The binder covers a largely β-stranded surface of an exo-alpha-sialidase, made up of an exposed strand edge near the C-terminus of the sequence shown, a neighbouring face with aromatic and charged side chains, and the loops around them. The binder is a 66-residue miniprotein that lays its N-terminal strand along that edge and rests two helices beside it.

Target sequence: MAPALDGEFGFAASGTCISTAAGRWYLASGGVDPGRVLRSPDGYHWDASGSEIGGGASVGVFSVRFRDAFRGIATGGDFNVANGSAYTSAWSQDGGETWTASEVFPGGYRSGASWAPGLCGVAVAVGPSGSDFTLDGGRTWKTFDTGSFDSVECLSGRVCWASGSRGRVGKLTLR

Starting binder: MKIFLEEFYFDVEASNKKVKSPKDLYEELEKVYKKIDKKDKNFKEFKKFYNAIKKQYLLYKKVFGR

Predicted complex (target, then binder):
């Protein structure tokens, strides 16, 4: 595994700070600036890229999800500033080698995200202060809910489930 | 696109725990899984979600030893 920066660690409320896609492992980090996305072809040899999401004691990348070998989204932010929208998301089109900040960010810190399988460019992100969707692969986000969730999984492209504190569970239907 | 949210909100008095880790998330969701009516029209889809969260927690645990 590539050496971590001094003070760097994984933020993990959703558990999607680690994910796999298209034969690669991805790991999201924070704790120090910059928040990074690490990737590995085998789980043993890692490289790292800057995420365009900041890093700090409460700031980092919380979720990294790829839909194929090339297209991915990363979400995160400052978990102490729930409605802090700036630099809470980024996208990649080269398998995580480089990242570009979203043009329109989610409405706050987002701890989990999921692509909607079979719907091109569609993903959902959730967090303690709200939830957003994208239709353009993470370039722009629109808030649709202000309730609190920590994790989301879209299982069929049109149905997602989200969960969070106190046993809260929501079913999202996309139409 | 319209998104419709149907909430399965459970106010479990014994659980005041804030989710701070994949383990916390899995354990909170497991409480819901054990209480959900298996005849509920959403049970089969919810079970798939529950298993996805469980799988993600186990992967996290394997990688981070927790």
């Amino acid at each position: 595994m590539a050496p971590a920066l001094d003070g760097e660690f994984g933020f993990a409320a959703s558990g999607t700070c680690i994910s796999t896609a298209a034969g690669r492992w991805y790991l999201a980090s924070g704790g120090v600036d910059p928040g990074r996305v690490l990737r590995s072809p085998d789980g043993y040899h890692w490289d790292a890229s800057g995420s365009e999401i900041g890093g700090g004691a409460s700031v980092g990348v919380f979720s990294v999800r790829f839909r194929d070998a090339f297209r991915g989204i990363a979400t995160g932010g400052d978990f102490n500033v729930a409605n802090g929208s700036a630099y809470t998301s980024a996208w990649s089109q080269d398998g995580g080698e480089t990242w570009t900040a979203s043009e329109v960010f989610p409405g706050g810190y987002r701890s989990g995200a999921s692509w909607a399988p079979g719907l091109c460019g569609v993903a959902v992100a959730v967090g303690p202060s709200g939830s957003d969707f994208t239709l353009d692969g993470g370039r722009t986000w629109k808030t649709f809910d202000t309730g609190s969730f920590d994790s989301v999984e879209c299982l069929s492209g049109r149905v997602c489930w989200a969960s969070g504190s106190r046993g809260r569970v929501g079913k999202l239907t996309l139409r | 696109m319209k998104i419709f949210l149907e909430e399965f909100y459970f106010d479990v008095e014994a659980s005041n725990k804030k989710v701070k880790s994949p383990k916390d998330l899995y354990e909170e969701l497991e409480k819901v899984y054990k209480k959900i009516d298996k005849k509920d029209k959403n049970f089969k889809e919810f079970k798939k979600f529950y298993n996805a969260i469980k799988k993600q927690y186990l992967l996290y645990k394997k990688v981070f030893g927790r």

Nothing here is measured in the laboratory: the structures and the effects on binding are all computational predictions. Each candidate is made from, and compared with, the best design so far, called the parent.

## Candidate 1: I3V, Y9K and F10Y

With I3V, Y9K and F10Y together, predicted affinity is higher. In the binder's strand, Val3 keeps the isoleucine's contacts with the target's Phe133, Phe144 and Leu172 and adds Leu174, so a smaller branched side chain seems to fit this hydrophobic patch. Further along, Lys9 gives up the tyrosine's packing on target Arg168. In the following loop, Phe10 only grazes target Arg166 and Gly167, and Tyr10 has no lasting contact. Position 3 is the easiest to rationalize, but the credit cannot be divided. All three mutations are carried forward.

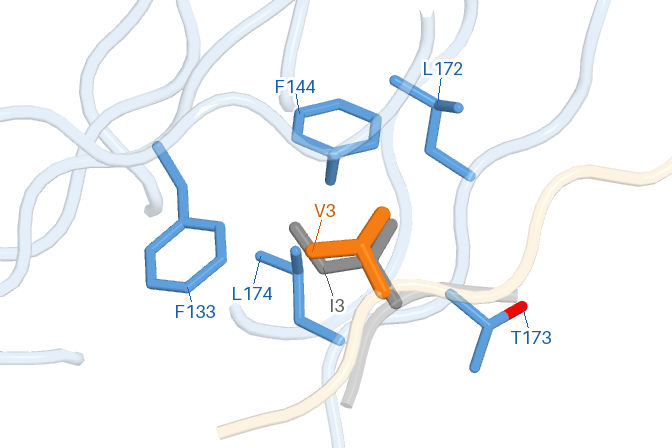
I3V beside target Phe133, Phe144, Leu172 and Leu174, with the old side chain in gray, the new one in orange and target residues in blue. These views use one predicted model apiece and draw its polar contacts as dashes; the text follows the consensus of the predictions, so the two can differ.

## Candidate 2: E45F

E45F is predicted to weaken binding severely. Glu45, in the binder's second helix, lies against the target's Trp161 and forms a salt bridge with its Lys171. Phenylalanine still packs on the tryptophan but offers the lysine no charge. The lost ion pair is the likely cost, perhaps compounded by the bulk of the ring. The parent stays.

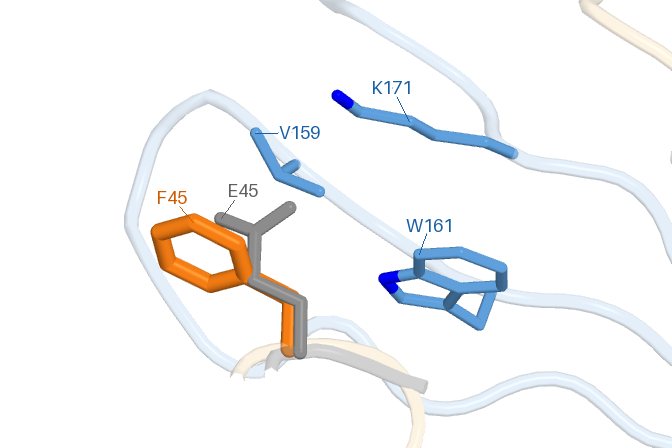
E45F with target Val159, Trp161 and Lys171.

## Candidate 3: A52L

A52L is expected to help. Two turns further along the same helix, Ala52 hardly reaches the target's Glu153, whereas leucine packs against it. Glutamate has a nonpolar stem beneath its charged tip, and a longer, helix-friendly side chain plausibly fills spare room alongside it. This candidate becomes the parent.

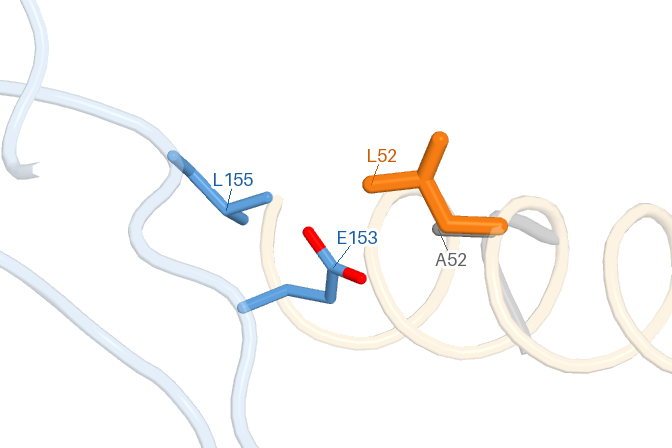
A52L near target Glu153 and Leu155.

## Candidate 4: Y60L

Predicted affinity is lower with Y60L. Near the end of the second helix, Tyr60 covers the target's Ala12, Cys17 and Ile18. Leucine holds the latter two and picks up Gly15 but loses Ala12, while binder Phe64 gains a contact with target Leu27. A broad, flat ring probably spans this stretch better than a compact branched side chain. Tyr60 is retained.

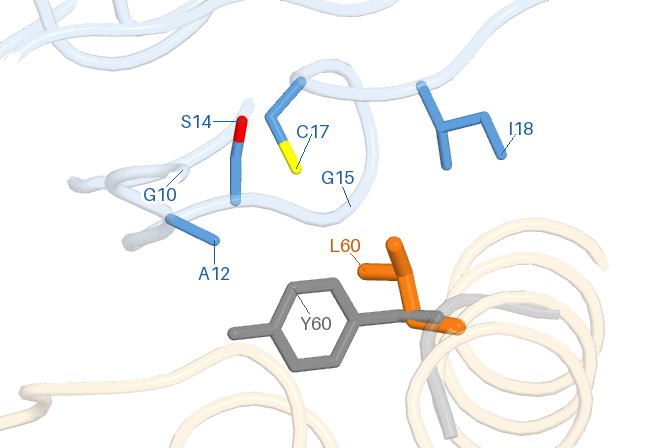
Y60L against target Ala12, Gly15, Cys17 and Ile18.

## Candidate 5: S21G, L29M and F46S

The combination of S21G, L29M and F46S is far inferior by the score. Binder loop position 21 only brushes the target's Ala12 and Ala13 with either residue, and Met29 in the first helix packs on target Val169 more closely than the leucine does. In the second helix, Phe46 lies on both Trp161 and Val169 of the target, while serine touches only the tryptophan. Replacing a large ring with a small polar group on this hydrophobic surface is the chief suspect, although glycine may also loosen the loop. None of the mutations is kept.

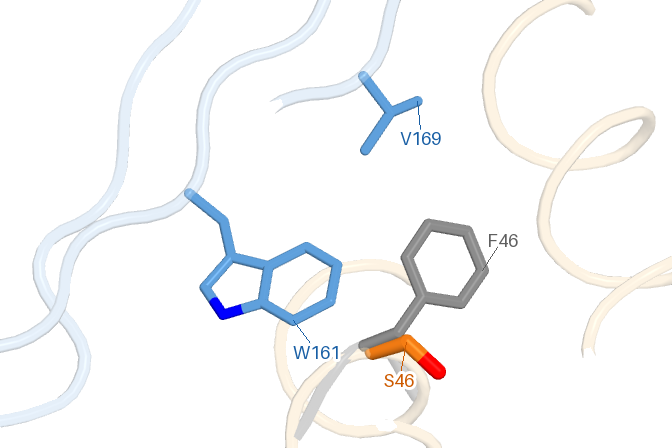
F46S with target Trp161 and Val169.

## Candidate 6: L5I, P22S and E28L

Together, L5I, P22S and E28L are expected to hurt. In the binder's strand, Ile5 keeps target Leu172 but trades the leucine's contacts with Phe149 and Gly170 for Phe144 and Asp145. At the start of the first helix, Ser22 makes a backbone hydrogen bond with target Ala12 in place of proline's packing on Ala12, Ser14 and Gly15. Further down that helix, Leu28 cannot reproduce the glutamate's hydrogen bond to the backbone of target Gly167 and merely skims that loop. Any of these could account for the result, and the parent is unchanged.

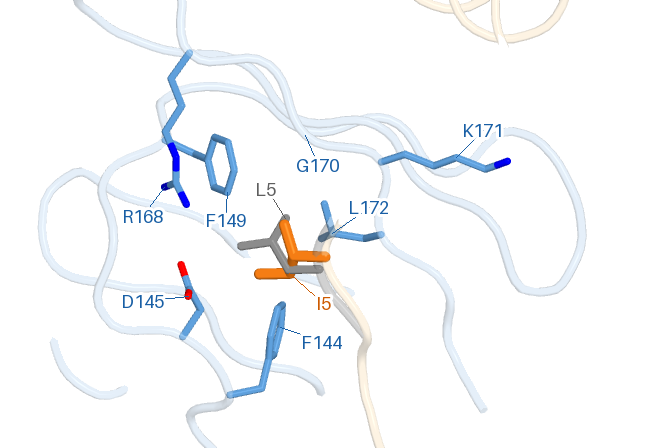
L5I among target Phe144, Asp145, Phe149, Gly170 and Leu172.

## Candidate 7: V3A, K48A and L52H

V3A, K48A and L52H are predicted to impair binding substantially. In the strand, Ala3 still touches the target's Phe133 and Phe144 but falls short of Leu172 and Leu174. In the second helix, position 48 is only marginally in contact with target Leu155 before and after, while His52 hydrogen-bonds to Glu153 and packs on both it and Leu155. An underfilled hydrophobic patch at position 3 is a reasonable explanation, but burying a polar histidine may carry its own cost. The new hydrogen bond does not rescue the set, which is dropped.

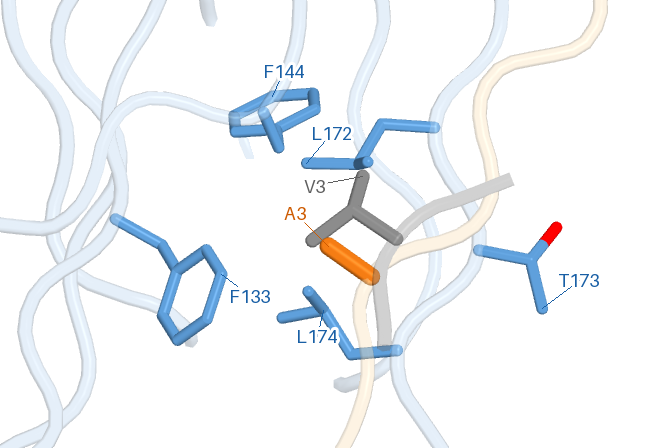
V3A with target Phe133, Phe144, Leu172 and Leu174.

## Candidate 8: E6Y

E6Y leaves predicted affinity about the same. This binder strand position pairs with the target's Lys171 through the backbone, and tyrosine does so just as glutamate does. Neither side chain adds a contact, which probably explains the indifference. The parent keeps Glu6.

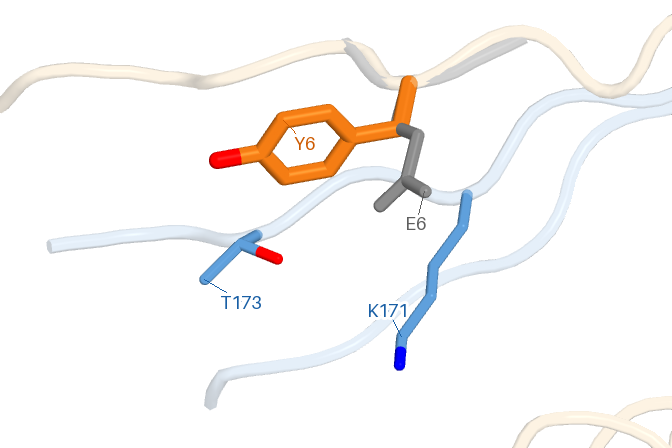
E6Y opposite target Lys171 and Thr173.

## Candidate 9: L25I

L25I is predicted to strengthen binding. In the first helix, Leu25 packs on the target's Ser151 and Ser163, whereas isoleucine lies against Ser14. That exchange explains little by itself, but the binder's long loop also shifts. Its Tyr10 gains a backbone hydrogen bond with target Gly167, its Ala14 meets Arg166, and its Lys18 meets Phe79.

There are losses too: binder Lys17 gives up a backbone hydrogen bond with target Arg166, binder Val19 leaves Asp150, and binder Phe8 leaves Lys171. The β-branched side chain may act indirectly, letting the loop settle more favorably. This becomes the new parent.

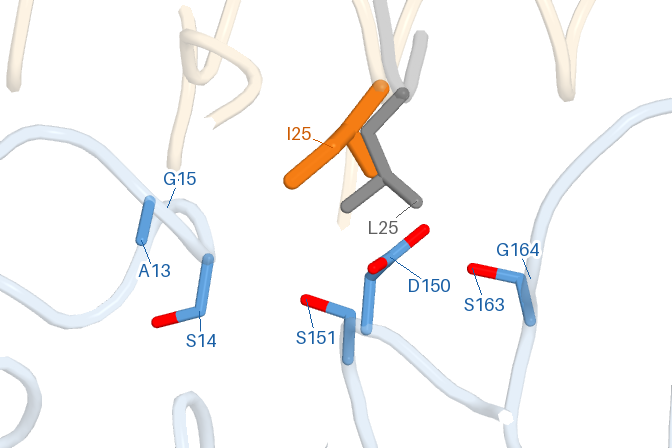
L25I near target Ser14, Ser151 and Ser163.

## Candidate 10: F4L

F4L makes no appreciable difference to predicted binding. In the binder's strand, Phe4 pairs through its backbone with target Thr173 and rests its ring on Arg175. Leucine preserves the pairing and loses the arginine contact, suggesting that the ring contributes little. The mutation is not adopted.

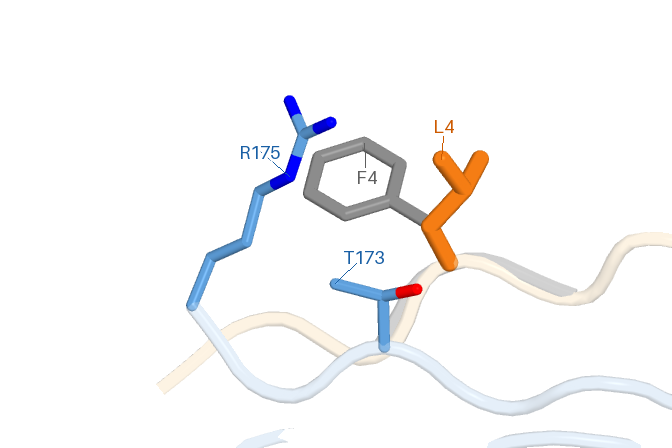
F4L beside target Thr173 and Arg175.

## Candidate 11: E45V

E45V is predicted to impair binding. In the current parent, Glu45 of the second helix packs on the target's Leu155 and Trp161, hydrogen-bonds to that tryptophan and forms the salt bridge with Lys171. Valine keeps only the packing on Trp161. A small nonpolar residue thus falls behind as the large one does, which points to the missing carboxylate as the common cause. Glu45 remains.

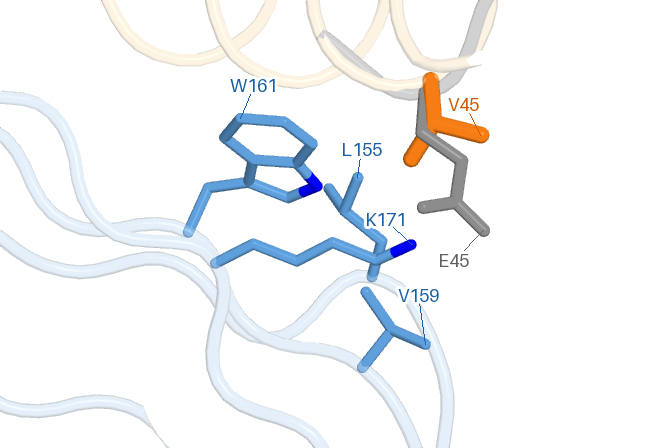
E45V with target Leu155, Trp161 and Lys171.

## Candidate 12: F4Y

F4Y is level with the parent by the score. Tyrosine keeps both the strand's backbone bond to target Thr173 and the packing on Arg175, and its hydroxyl finds no partner on the target. As with leucine, the main chain appears to do the work here. Phe4 stays.

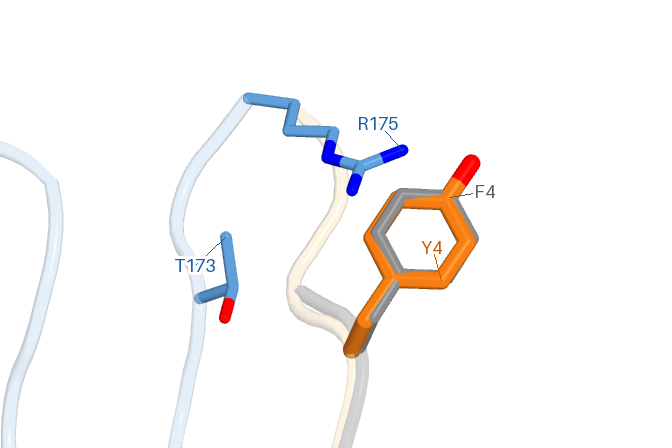
F4Y next to target Thr173 and Arg175.

## Candidate 13: F4W, F8Y and A14E

Predicted affinity is lower for F4W, F8Y and A14E combined. In the strand, Trp4 retains the phenylalanine's contacts, and Tyr8 keeps its contact with target Trp161 and its backbone bond to Val169 but no longer packs on that valine. In the binder's loop, Glu14 extends the alanine's contact with target Arg166 to Ser165 and hydrogen-bonds to the arginine's backbone, while binder Lys20 loses its hydrogen bond to Ser165. A hydroxyl may be unwelcome in the hydrophobic site at position 8, or the loop may be disturbed; the set cannot distinguish these. It is not carried forward.

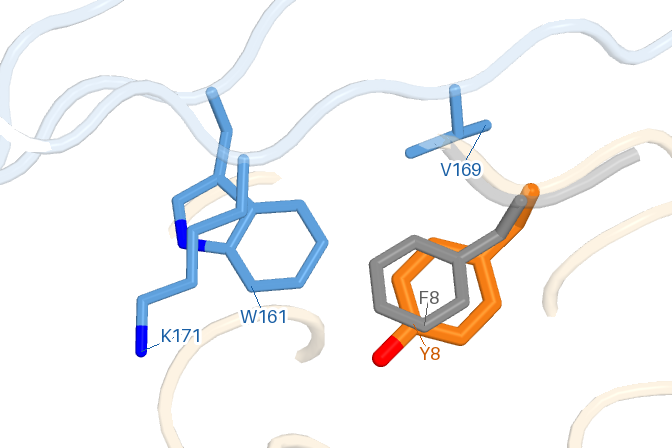
F8Y with target Trp161, Val169 and Lys171.

## Candidate 14: Y10F

Y10F is expected to be roughly neutral. Restoring the original phenylalanine at this binder loop position preserves the backbone hydrogen bond with target Gly167 and loses the packing on Val169. The hydroxyl therefore seems dispensable, and F10Y may have contributed little to the first candidate, although the loop has shifted since. The parent keeps Tyr10.

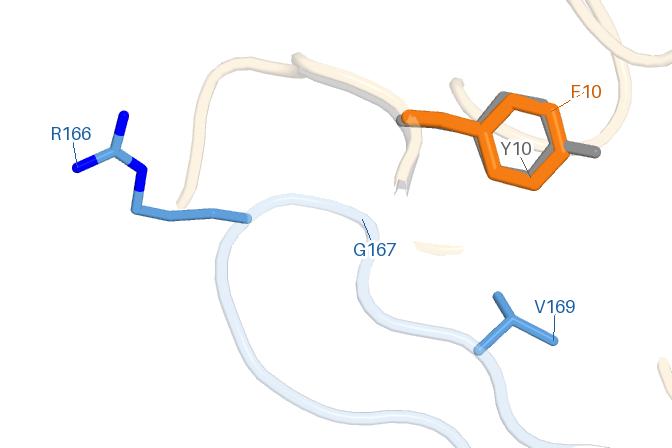
Y10F near target Arg166, Gly167 and Val169.

## Candidate 15: K18L

With K18L, predicted binding is essentially unchanged. Lys18, in the binder's loop, lies on the target's Phe79 and hydrogen-bonds to Asn80. Leucine keeps the packing without the bond. A polar contact at the rim, in competition with water, may be worth little. Lys18 is retained.

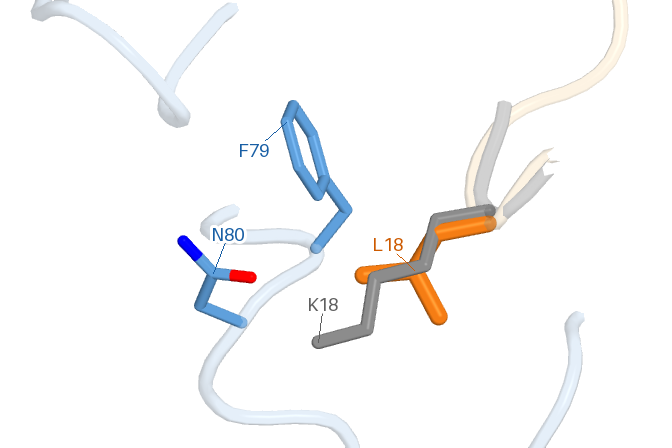
K18L beside target Phe79 and Asn80.

## Candidate 16: A14L, E45D and Y60F

A14L, E45D and Y60F together are inferior by the score. In the binder's loop, Leu14 adds target Ser165 to the alanine's contact with Arg166, and in the second helix Phe60 covers the same residues as the tyrosine. Asp45 still packs on target Leu155 and Trp161 but loses both the hydrogen bond to the tryptophan and the salt bridge with Lys171. Aspartate has the same charge as glutamate with one methylene fewer, so insufficient reach is the likeliest explanation, though it is not tested alone. The parent stands.

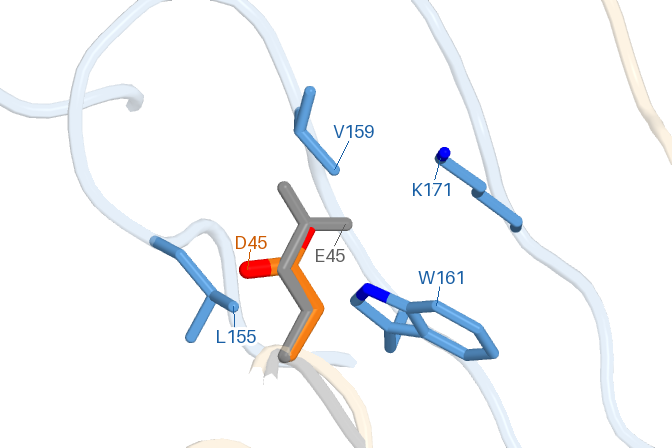
E45D with target Leu155, Trp161 and Lys171.

## The resulting design

The best design overall is candidate 9, carrying I3V, Y9K, F10Y, L25I and A52L. It is far superior to the starting binder by the score, and its interface is predicted with confidence.

Final binder: MKVFLEEFKYDVEASNKKVKSPKDIYEELEKVYKKIDKKDKNFKEFKKFYNLIKKQYLLYKKVFGR

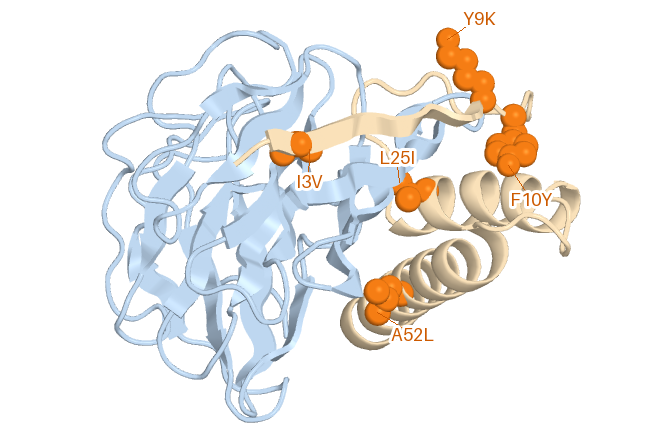
The whole final complex, with the target in pale blue, the binder in pale orange and the side chains that differ from the start as orange spheres.

## What this target wants

The predictions favor a binder strand that pairs through positions 2, 4, 6 and 8 with the target's edge from Val169 to Arg175. The side chains at 4 and 6 tolerate the single substitutions tried. The favored hydrophobic residues along the strand are valine at 3 against target Phe133, Phe144, Leu172 and Leu174, leucine at 5, and phenylalanine at 8, which joins binder Phe46 over target Trp161 and Val169. The evidence for these comes only from combined mutations.

The clearest preference is for glutamate at binder position 45, with the charge and length to engage target Lys171 and Trp161. Single mutations also favor leucine over alanine at 52 against target Glu153, isoleucine over leucine at 25, and tyrosine over leucine at 60 across target Ala12, Cys17 and Ile18. Loop positions 10 and 18 allow some freedom.

The predictions argue against removing or shortening the acid at 45, losing the ring at 60 and, less directly, putting small side chains at 3 or 46. They give no sign that an extra peripheral hydrogen bond makes up for lost hydrophobic packing.